Designing a minibinder for a ribonuclease P protein

How should a small helical protein meet a surface where flexible, positively charged lysines and arginines lie beside hydrophobic side chains? Charged groups are costly to pull out of water, while hydrophobic ones favor being covered. This site on the ribonuclease P protein component from the Parcubacteria group presents both.

Target sequence: MISKNRRIPRELFKPLLESRKYFNSAHFSLRIAKAETPRLTISVSKKVSKKAVVRNKIRRRVYSAVHNLMPELSDNLFLLIAKAGSENIKGQDLKDELVELLKKV

Starting binder sequence: QEEEDYIEMAKENAERFAKYGVTEEMVEKAFELVKDSEDYEQLELAMVIAEEAAEAAEEDEDDEEEYEYVFKLASKVIAKLYLKNLNQ

Folding the sequences together gives this model.
């Protein structure tokens, strides 16, 4: 789990709305905007699952998978957006996908 | 199916969206208009950010005005994309 101060504070979503930089993987979309320090948030909408327990499970898996990657991230805001089917990826497969996606930045 | 989820989001936030001139019908039509264009990604992003801002505004009264401002910005992007693609 990454700490709250490593997540995107909600007042910084304006730069993301103005950015056209995005990347995709099989289970996630990634949107970025320049920042002074790296910040990362995972968004899991009801389009992925209407069950809150499922959405929270995805969030926990993603934050656990990226915890050790945070020191290597560039000075950007990183908004990960879960796609349909993301409840089915976990463990090393999830970590490998996120590493590959974040490297595209 | 994924468009249905964004339409449901617009319905759940209908009163808040209406303050900024965004209706459920506009969201539905905007997604139809942009489905084959690069504007699809921007419309989806605006809907995601609007959802995050609305949830944040309800959780944290101290920052409610800042989150409402973010929701307004996202709503303006939605409306702009609708009008842009309606007139092409």
């Amino acid at each position: 789990m990454i700490s709250k101060n490593r997540r995107i504070p909600r007042e910084l979503f304006k730069p993301l709305l103005e950015s056209r930089k995005y990347f995709n993987s099989a289970h996630f979309s990634l949107r970025i905007a320049k920042a002074e320090t790296p910040r990362l948030t995972i968004s899991v909408s009801k389009k992925v699952s209407k069950k809150a327990v499922v959405r929270n499970k995805i969030r926990r898996r993603v934050y656990s998978a990226v915890h050790n990657l945070m020191p290597e991230l560039s000075d950007n805001l990183f908004l990960l957006i879960a796609k349909a089917g993301s409840e089915n990826i976990k463990g090393q497969d999830l970590k490998d996908e996120l590493v590959e996606l974040l490297k595209k930045v | 199916q994924e468009e249905e989820d964004y339409i449901e989001m617009a319905k759940e936030n209908a009163e808040r969206f209406a303050k900024y001139g965004v209706t459920e019908e506009m969201v539905e039509k905007a997604f139809e208009l942009v489905k084959d264009s690069e504007d699809y990604e921007q419309l989806e992003l605006a809907m995601v950010i609007a959802e995050e801002a609305a949830e944040a505004a309800e959780e944290d009264e101290d920052d409610e005005e800042e989150y409402e401002y973010v929701f307004k910005l996202a709503s303006k992007v939605i409306a702009k994309l609708y009008l842009k693609n309606l007139n092409q």

Every structure and binding outcome described here is predicted by computation, not measured. Each candidate adds mutations to the template, meaning the best design so far. Because the mutations arrive in groups, their individual effects can only be inferred. Target residues are marked as such, and all others belong to the binder.

1. Problem: How does the starting design respond to D5->Y, Y6->F, E51->D and A74->N? Solution: It is predicted to bind far more weakly, and the mutations are dropped. In the template, D5 and Y6 of helix 1 rest against target K47, and E51 meets target S45. Phenylalanine lacks the hydroxyl that may supply Y6's hydrogen bond to that lysine, and aspartate shortens the reach of position 51. No reliable binding arrangement emerges, so the cause is uncertain.

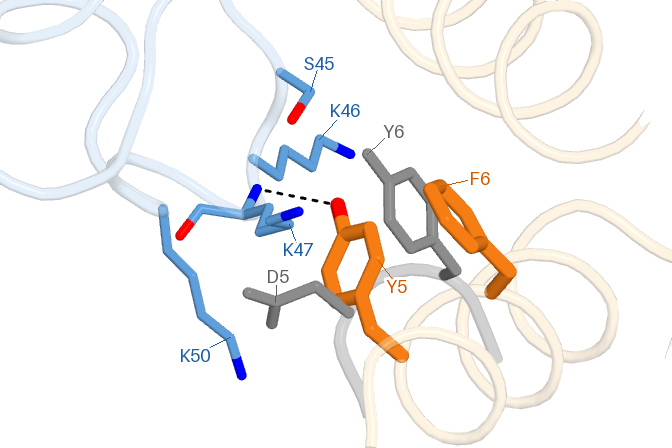
D5->Y and Y6->F near target K46, K47 and K50, with old side chains gray, new ones orange and target residues blue. The close-ups each come from a single predicted structure, whose polar contacts are dashed; the description keeps to bonds found in a majority of the models.

2. Problem: What follows from E2->V, E41->Q, A56->E and A74->W? Solution: This candidate scores far below the template. Glutamine cannot keep E41's salt bridge to target R31, and tryptophan adds bulk where A74 of helix 4 just grazes target L17. E2 and A56 have no steady partners to lose. The new complex is too uncertain to show which change matters.

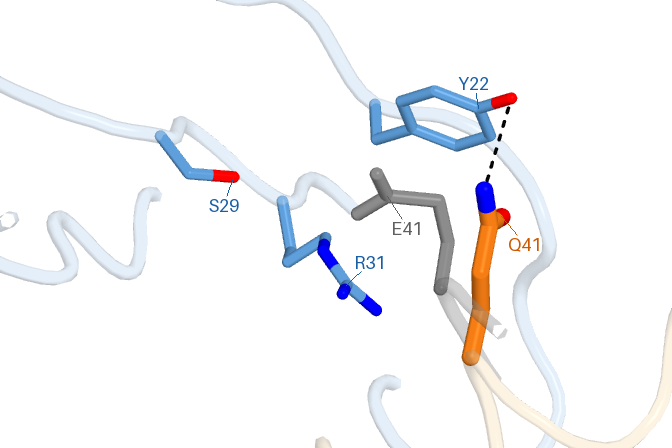
E41->Q beside target Y22, S29 and R31.

3. Problem: Where do A46->V, V48->I, A56->S and E66->H leave the design? Solution: The modelled interaction gets weaker, and the binder's placement becomes unclear. On helix 3, V48 already lies against target I81 and A46 brushes target L17, so larger side chains may crowd this face. Any relief from removing E66's negative charge near target E11 does not rescue the group.

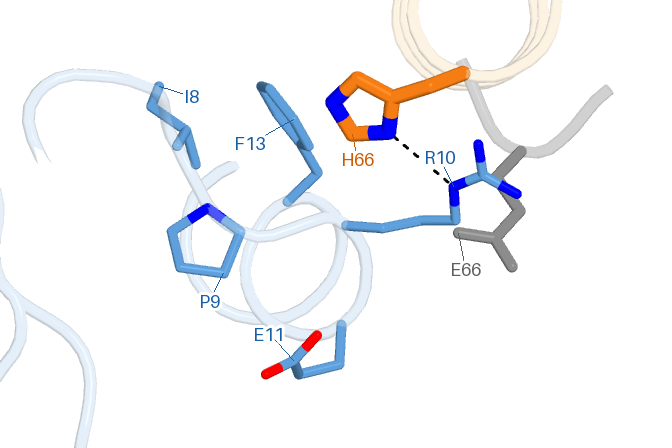
E66->H with target R10, E11 and F13.

4. Problem: What is the effect of D5->L, E8->D and L45->K? Solution: The candidate is expected to be a weaker binder. L5 still touches target K47, but the shorter D8 loses the salt bridge to target K50. K45 keeps leucine's contact with target R31 and adds hydrogen bonds to the backbone of target L16, L17 and S19. These may not repay the cost of confining a positive charge beside an arginine.

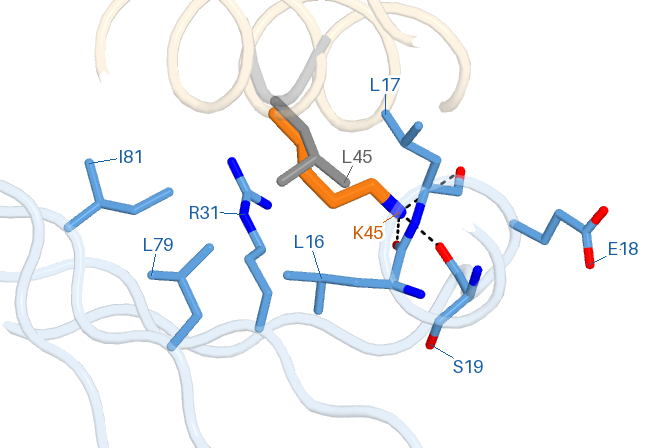
L45->K among target L16, L17, S19 and R31.

5. Problem: How do three aromatic mutations, E44->W, E59->Y and A74->Y, fare? Solution: The design is predicted to bind far worse. In the template, E44 only skims target R31 and K47, A74 skims target L17, and E59 has no lasting contact. Large rings may not fit these margins, but without a dependable model of the complex, the contacts cannot explain the drop.

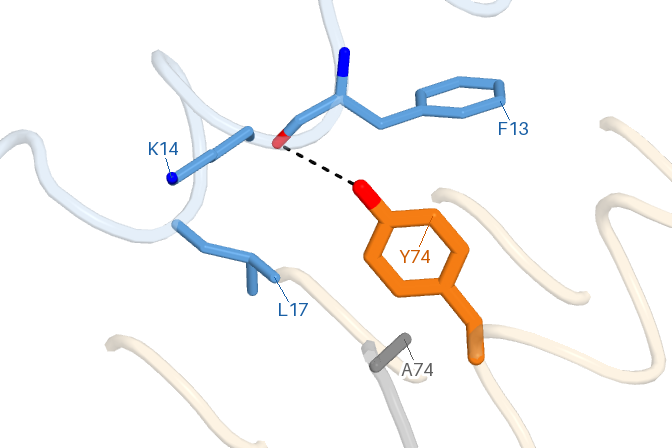
A74->Y near target F13, K14 and L17.

6. Problem: What happens with E38->W, V70->D and L73->N? Solution: The candidate scores below the template and finds no convincing position on the target. V70 normally covers target F13, L73 lightly meets target K14 and L17, and E38 grazes target R20. Making this face of helix 4 polar plausibly hurts, since aspartate gives up water for little return against a phenyl ring.

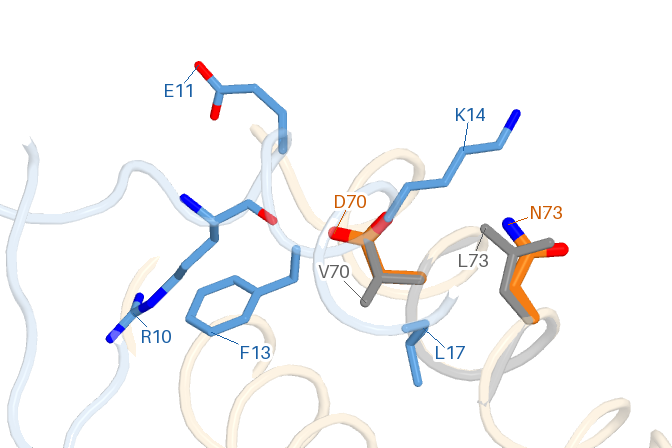
V70->D and L73->N, overlaid on the template's pose, with target F13, K14 and L17.

7. Problem: What do E52->L, D63->Y and E66->D do together? Solution: The modelled interaction gets stronger, and this candidate becomes the template. L52 gives up a hydrogen bond to target S43 but stays against it. Y63 lies against target R7, whereas D63 has no partner. D66 forms a salt bridge with target R10, replacing E66's close approach to the like charge of target E11. The binder also shifts, pairing D60 with target R7 and bringing L73 onto target F13, so the gain may be spread widely.

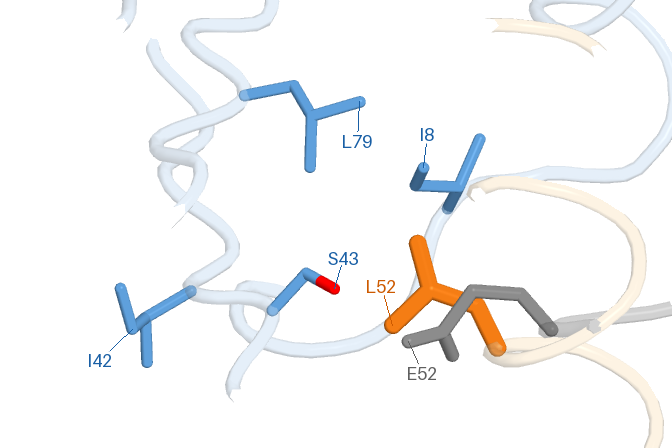
E52->L beside target I8, S43 and L79.

8. Problem: How does a candidate with E3->Y, E41->N, Y63->D and V70->L compare? Solution: It is predicted to bind more weakly. N41 adds a hydrogen bond to target Y22, L70 reaches target R10 as well as F13, and position 3 stays unengaged. However, D63 loses tyrosine's contact with target R7, and L73 comes off target F13. These losses may outweigh the additions.

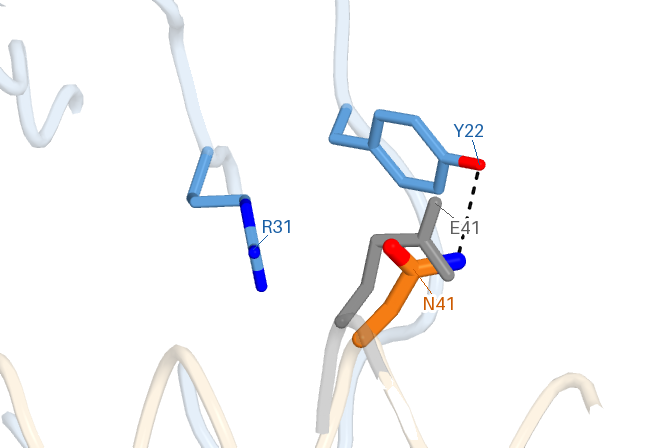
E41->N with target Y22 and R31.

9. Problem: What comes of Y20->N, E44->Y, I49->L and K80->R? Solution: The result is expected to be a stronger binder, and all four mutations carry forward. L49 keeps isoleucine's contacts with target F13 and L17 and adds target L16, suggesting that leucine's branching suits this hydrophobic patch. Y44 gives up a salt bridge to target K47 and only brushes the surface, while positions 20 and 80 make no steady contact. Elsewhere, E59 gains a hydrogen bond to the backbone of target I2.

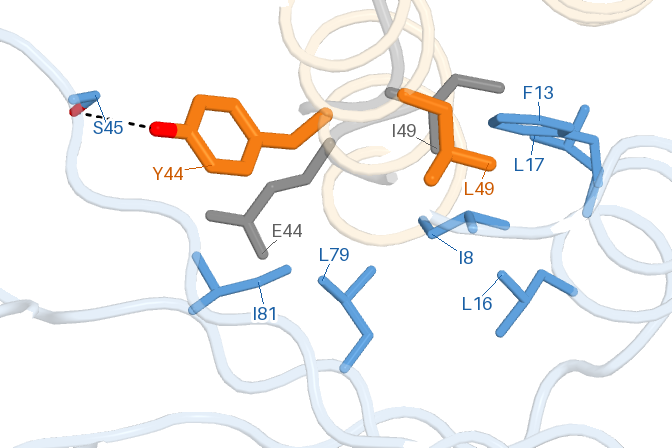
I49->L and E44->Y with target F13, L16, L17, S45 and I81.

10. Problem: How do E41->K, L45->W and Y63->W affect the complex? Solution: The modelled interaction gets much weaker. K41 loses all of glutamate's contacts with target Y22 and R31, perhaps because the arginine repels it. W45 spreads over target L16, L17, R31 and I81, and W63 touches target R7 and F13. Yet the binder moves, and helix 1 loses contacts with target S45, K46 and K47. Accommodating the large rings may disturb the wider fit.

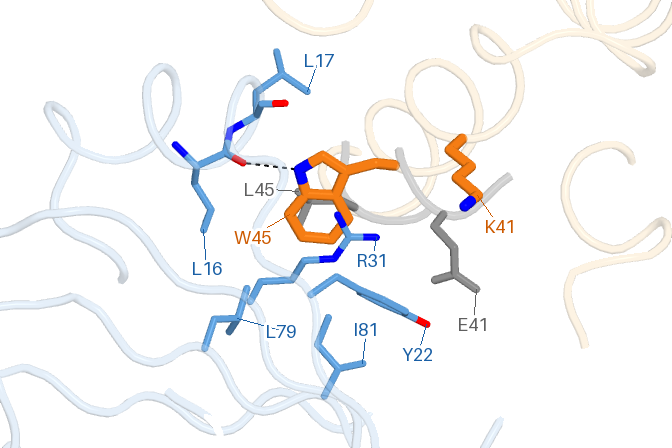
L45->W and E41->K among target L16, L17, Y22, R31 and I81.

11. Problem: What is the outcome of E3->R, E38->F, D39->T and Y63->L? Solution: The candidate scores far below the template, with no trustworthy bound structure. Threonine cannot keep D39's salt bridge to target R20, and leucine replaces a tyrosine that touches target R7 and hydrogen-bonds to the backbone of target I8. Removing three acids while adding an arginine may also reduce attraction to this basic surface.

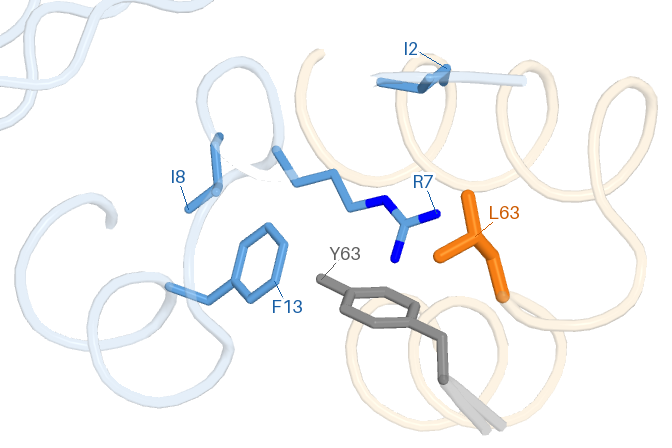
Y63->L near target I2, R7, I8 and F13.

12. Problem: Where do E41->Q, Y44->E and A56->Y lead? Solution: The design is predicted to bind more tightly and takes over as the template. Where alanine scarcely reaches target R7, Y56 lies against target I2 and R7 and hydrogen-bonds to the backbone of target I8. It appears to take over the role of Y63, which loses its packing on that arginine. E44 restores the salt bridge to target K47. Q41 gives up the salt bridge to target R31 but keeps the backbone hydrogen bond and its contact with target Y22.

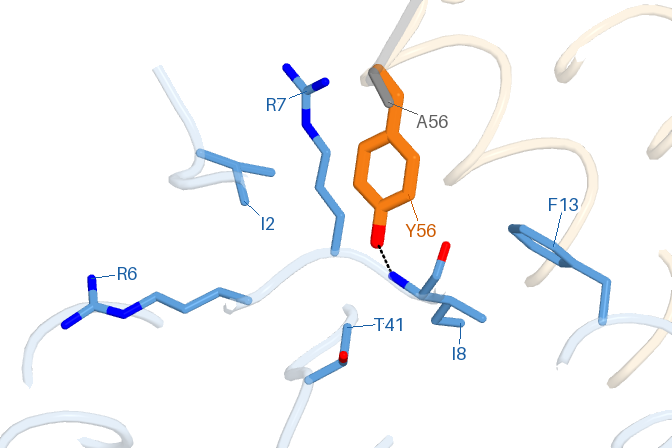
A56->Y beside target I2, R7 and I8.

13. Problem: What results from Q41->E, L49->K and E59->D? Solution: This is expected to be a much weaker binder, and its placement is unresolved. Glutamate at 41 is tolerated in earlier templates, so suspicion falls on the other two mutations. Lysine brings a charge to where L49 nestles among target F13, L16 and L17. The shorter D59 may also struggle to keep E59's salt bridge to target R7.

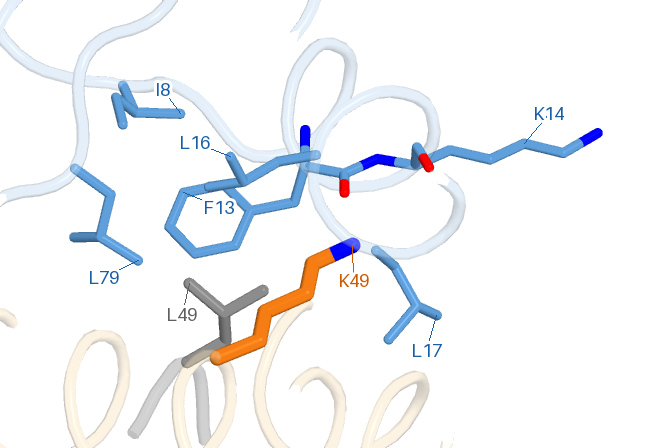
L49->K among target F13, L16 and L17.

14. Problem: What happens when three acids lengthen through D5->E, D62->E and D66->E? Solution: The candidate scores about level with the template, which stays in place. E5 still rests on target K47, and position 62 remains unengaged. E66 keeps touching target R10 but loses the salt bridge, suggesting that this pairing is not essential here.

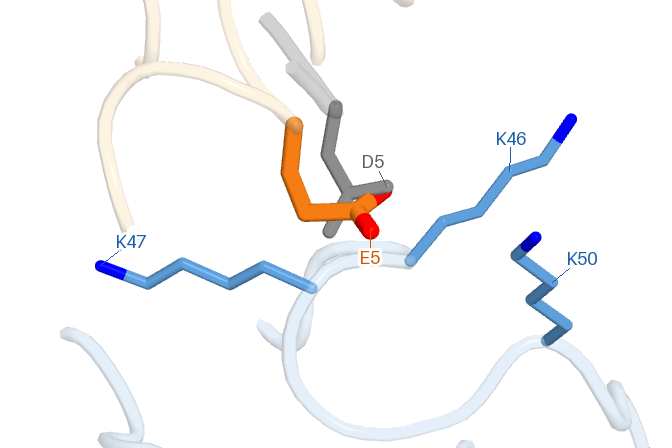
D5->E near target K46, K47 and K50.

15. Problem: How does the design fare with D5->Y, Y69->F and L81->I? Solution: It is predicted to bind better and becomes the template. Y5 extends its contact from target K47 to target K46 as well, plausibly because a ring can lie along the hydrocarbon stems of lysines. F69 stays on target R10 without the hydroxyl, and I81 has no steady partner. Elsewhere, E51 gains a hydrogen bond to target S45 and D60 a salt bridge to target K4. D5->Y also appears in candidate 1, so a poor group result need not condemn each member.

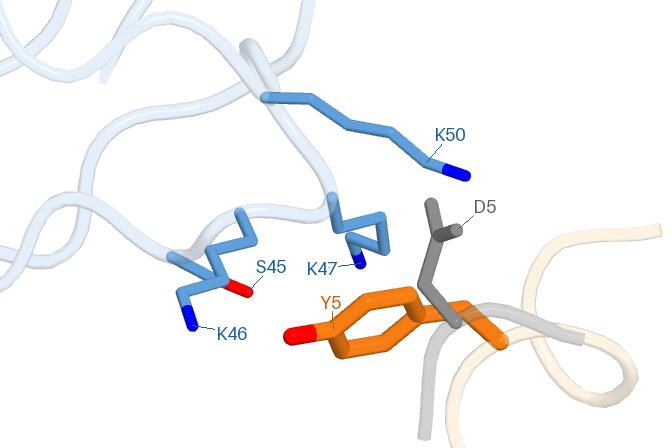
D5->Y with target S45, K46 and K47.

16. Problem: What do Q41->V, E59->V and Y63->Q bring? Solution: The modelled interaction gets weaker. V41 still touches target Y22, and position 63 is peripheral before and after. V59 keeps contact with target M1 but cannot form the salt bridge to target R7, the clearest loss and a plausible cause.

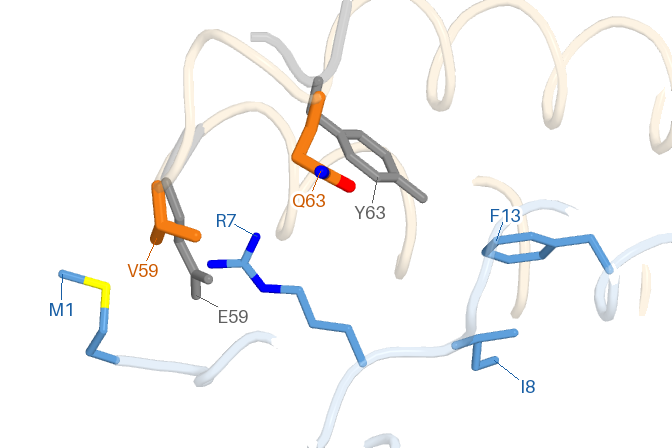
E59->V and Y63->Q near target M1, R7, I8 and F13.

Candidate 15 is the best design overall and is predicted to bind far better than the start. It carries D5->Y, Y20->N, E41->Q, I49->L, E52->L, A56->Y, D63->Y, E66->D, Y69->F, K80->R and L81->I.

Final binder sequence: QEEEYYIEMAKENAERFAKNGVTEEMVEKAFELVKDSEDYQQLELAMVLAELAAEYAEEDEDYEEDYEFVFKLASKVIARIYLKNLNQ

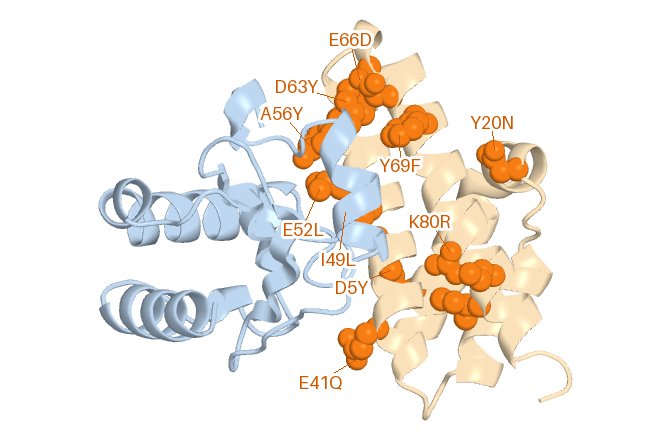
The final complex, with the target pale blue, the binder pale orange and side chains that differ from the start as orange spheres.

The predictions favor a hydrophobic center built from medium-sized aliphatic side chains. On helix 3, L45, V48, L49 and L52 cover target I8, F13, L16, L17 and I81, supported by V70, L73 and V77 from helix 4. Around this center they favor aromatic rings against long basic side chains: Y5 and Y6 at the target's K46 and K47 loop, F69 at target R10, and Y56 at target R7, with a hydrogen bond to the backbone of target I8.

They also favor an acidic rim, where E44, E55, E59, D60 and D66 pair with target K47, R59, R7, K4 and R10, respectively. Polar Q42 and E51 add hydrogen bonds to target R31 and S45. Although no mutation is tested alone, the results argue against lysine at 41, 45 or 49, polar replacements at 70 and 73, larger residues at 74, and stripping away several acids at once. Extra bulk appears to pay only when it leaves the rest of the interface well seated.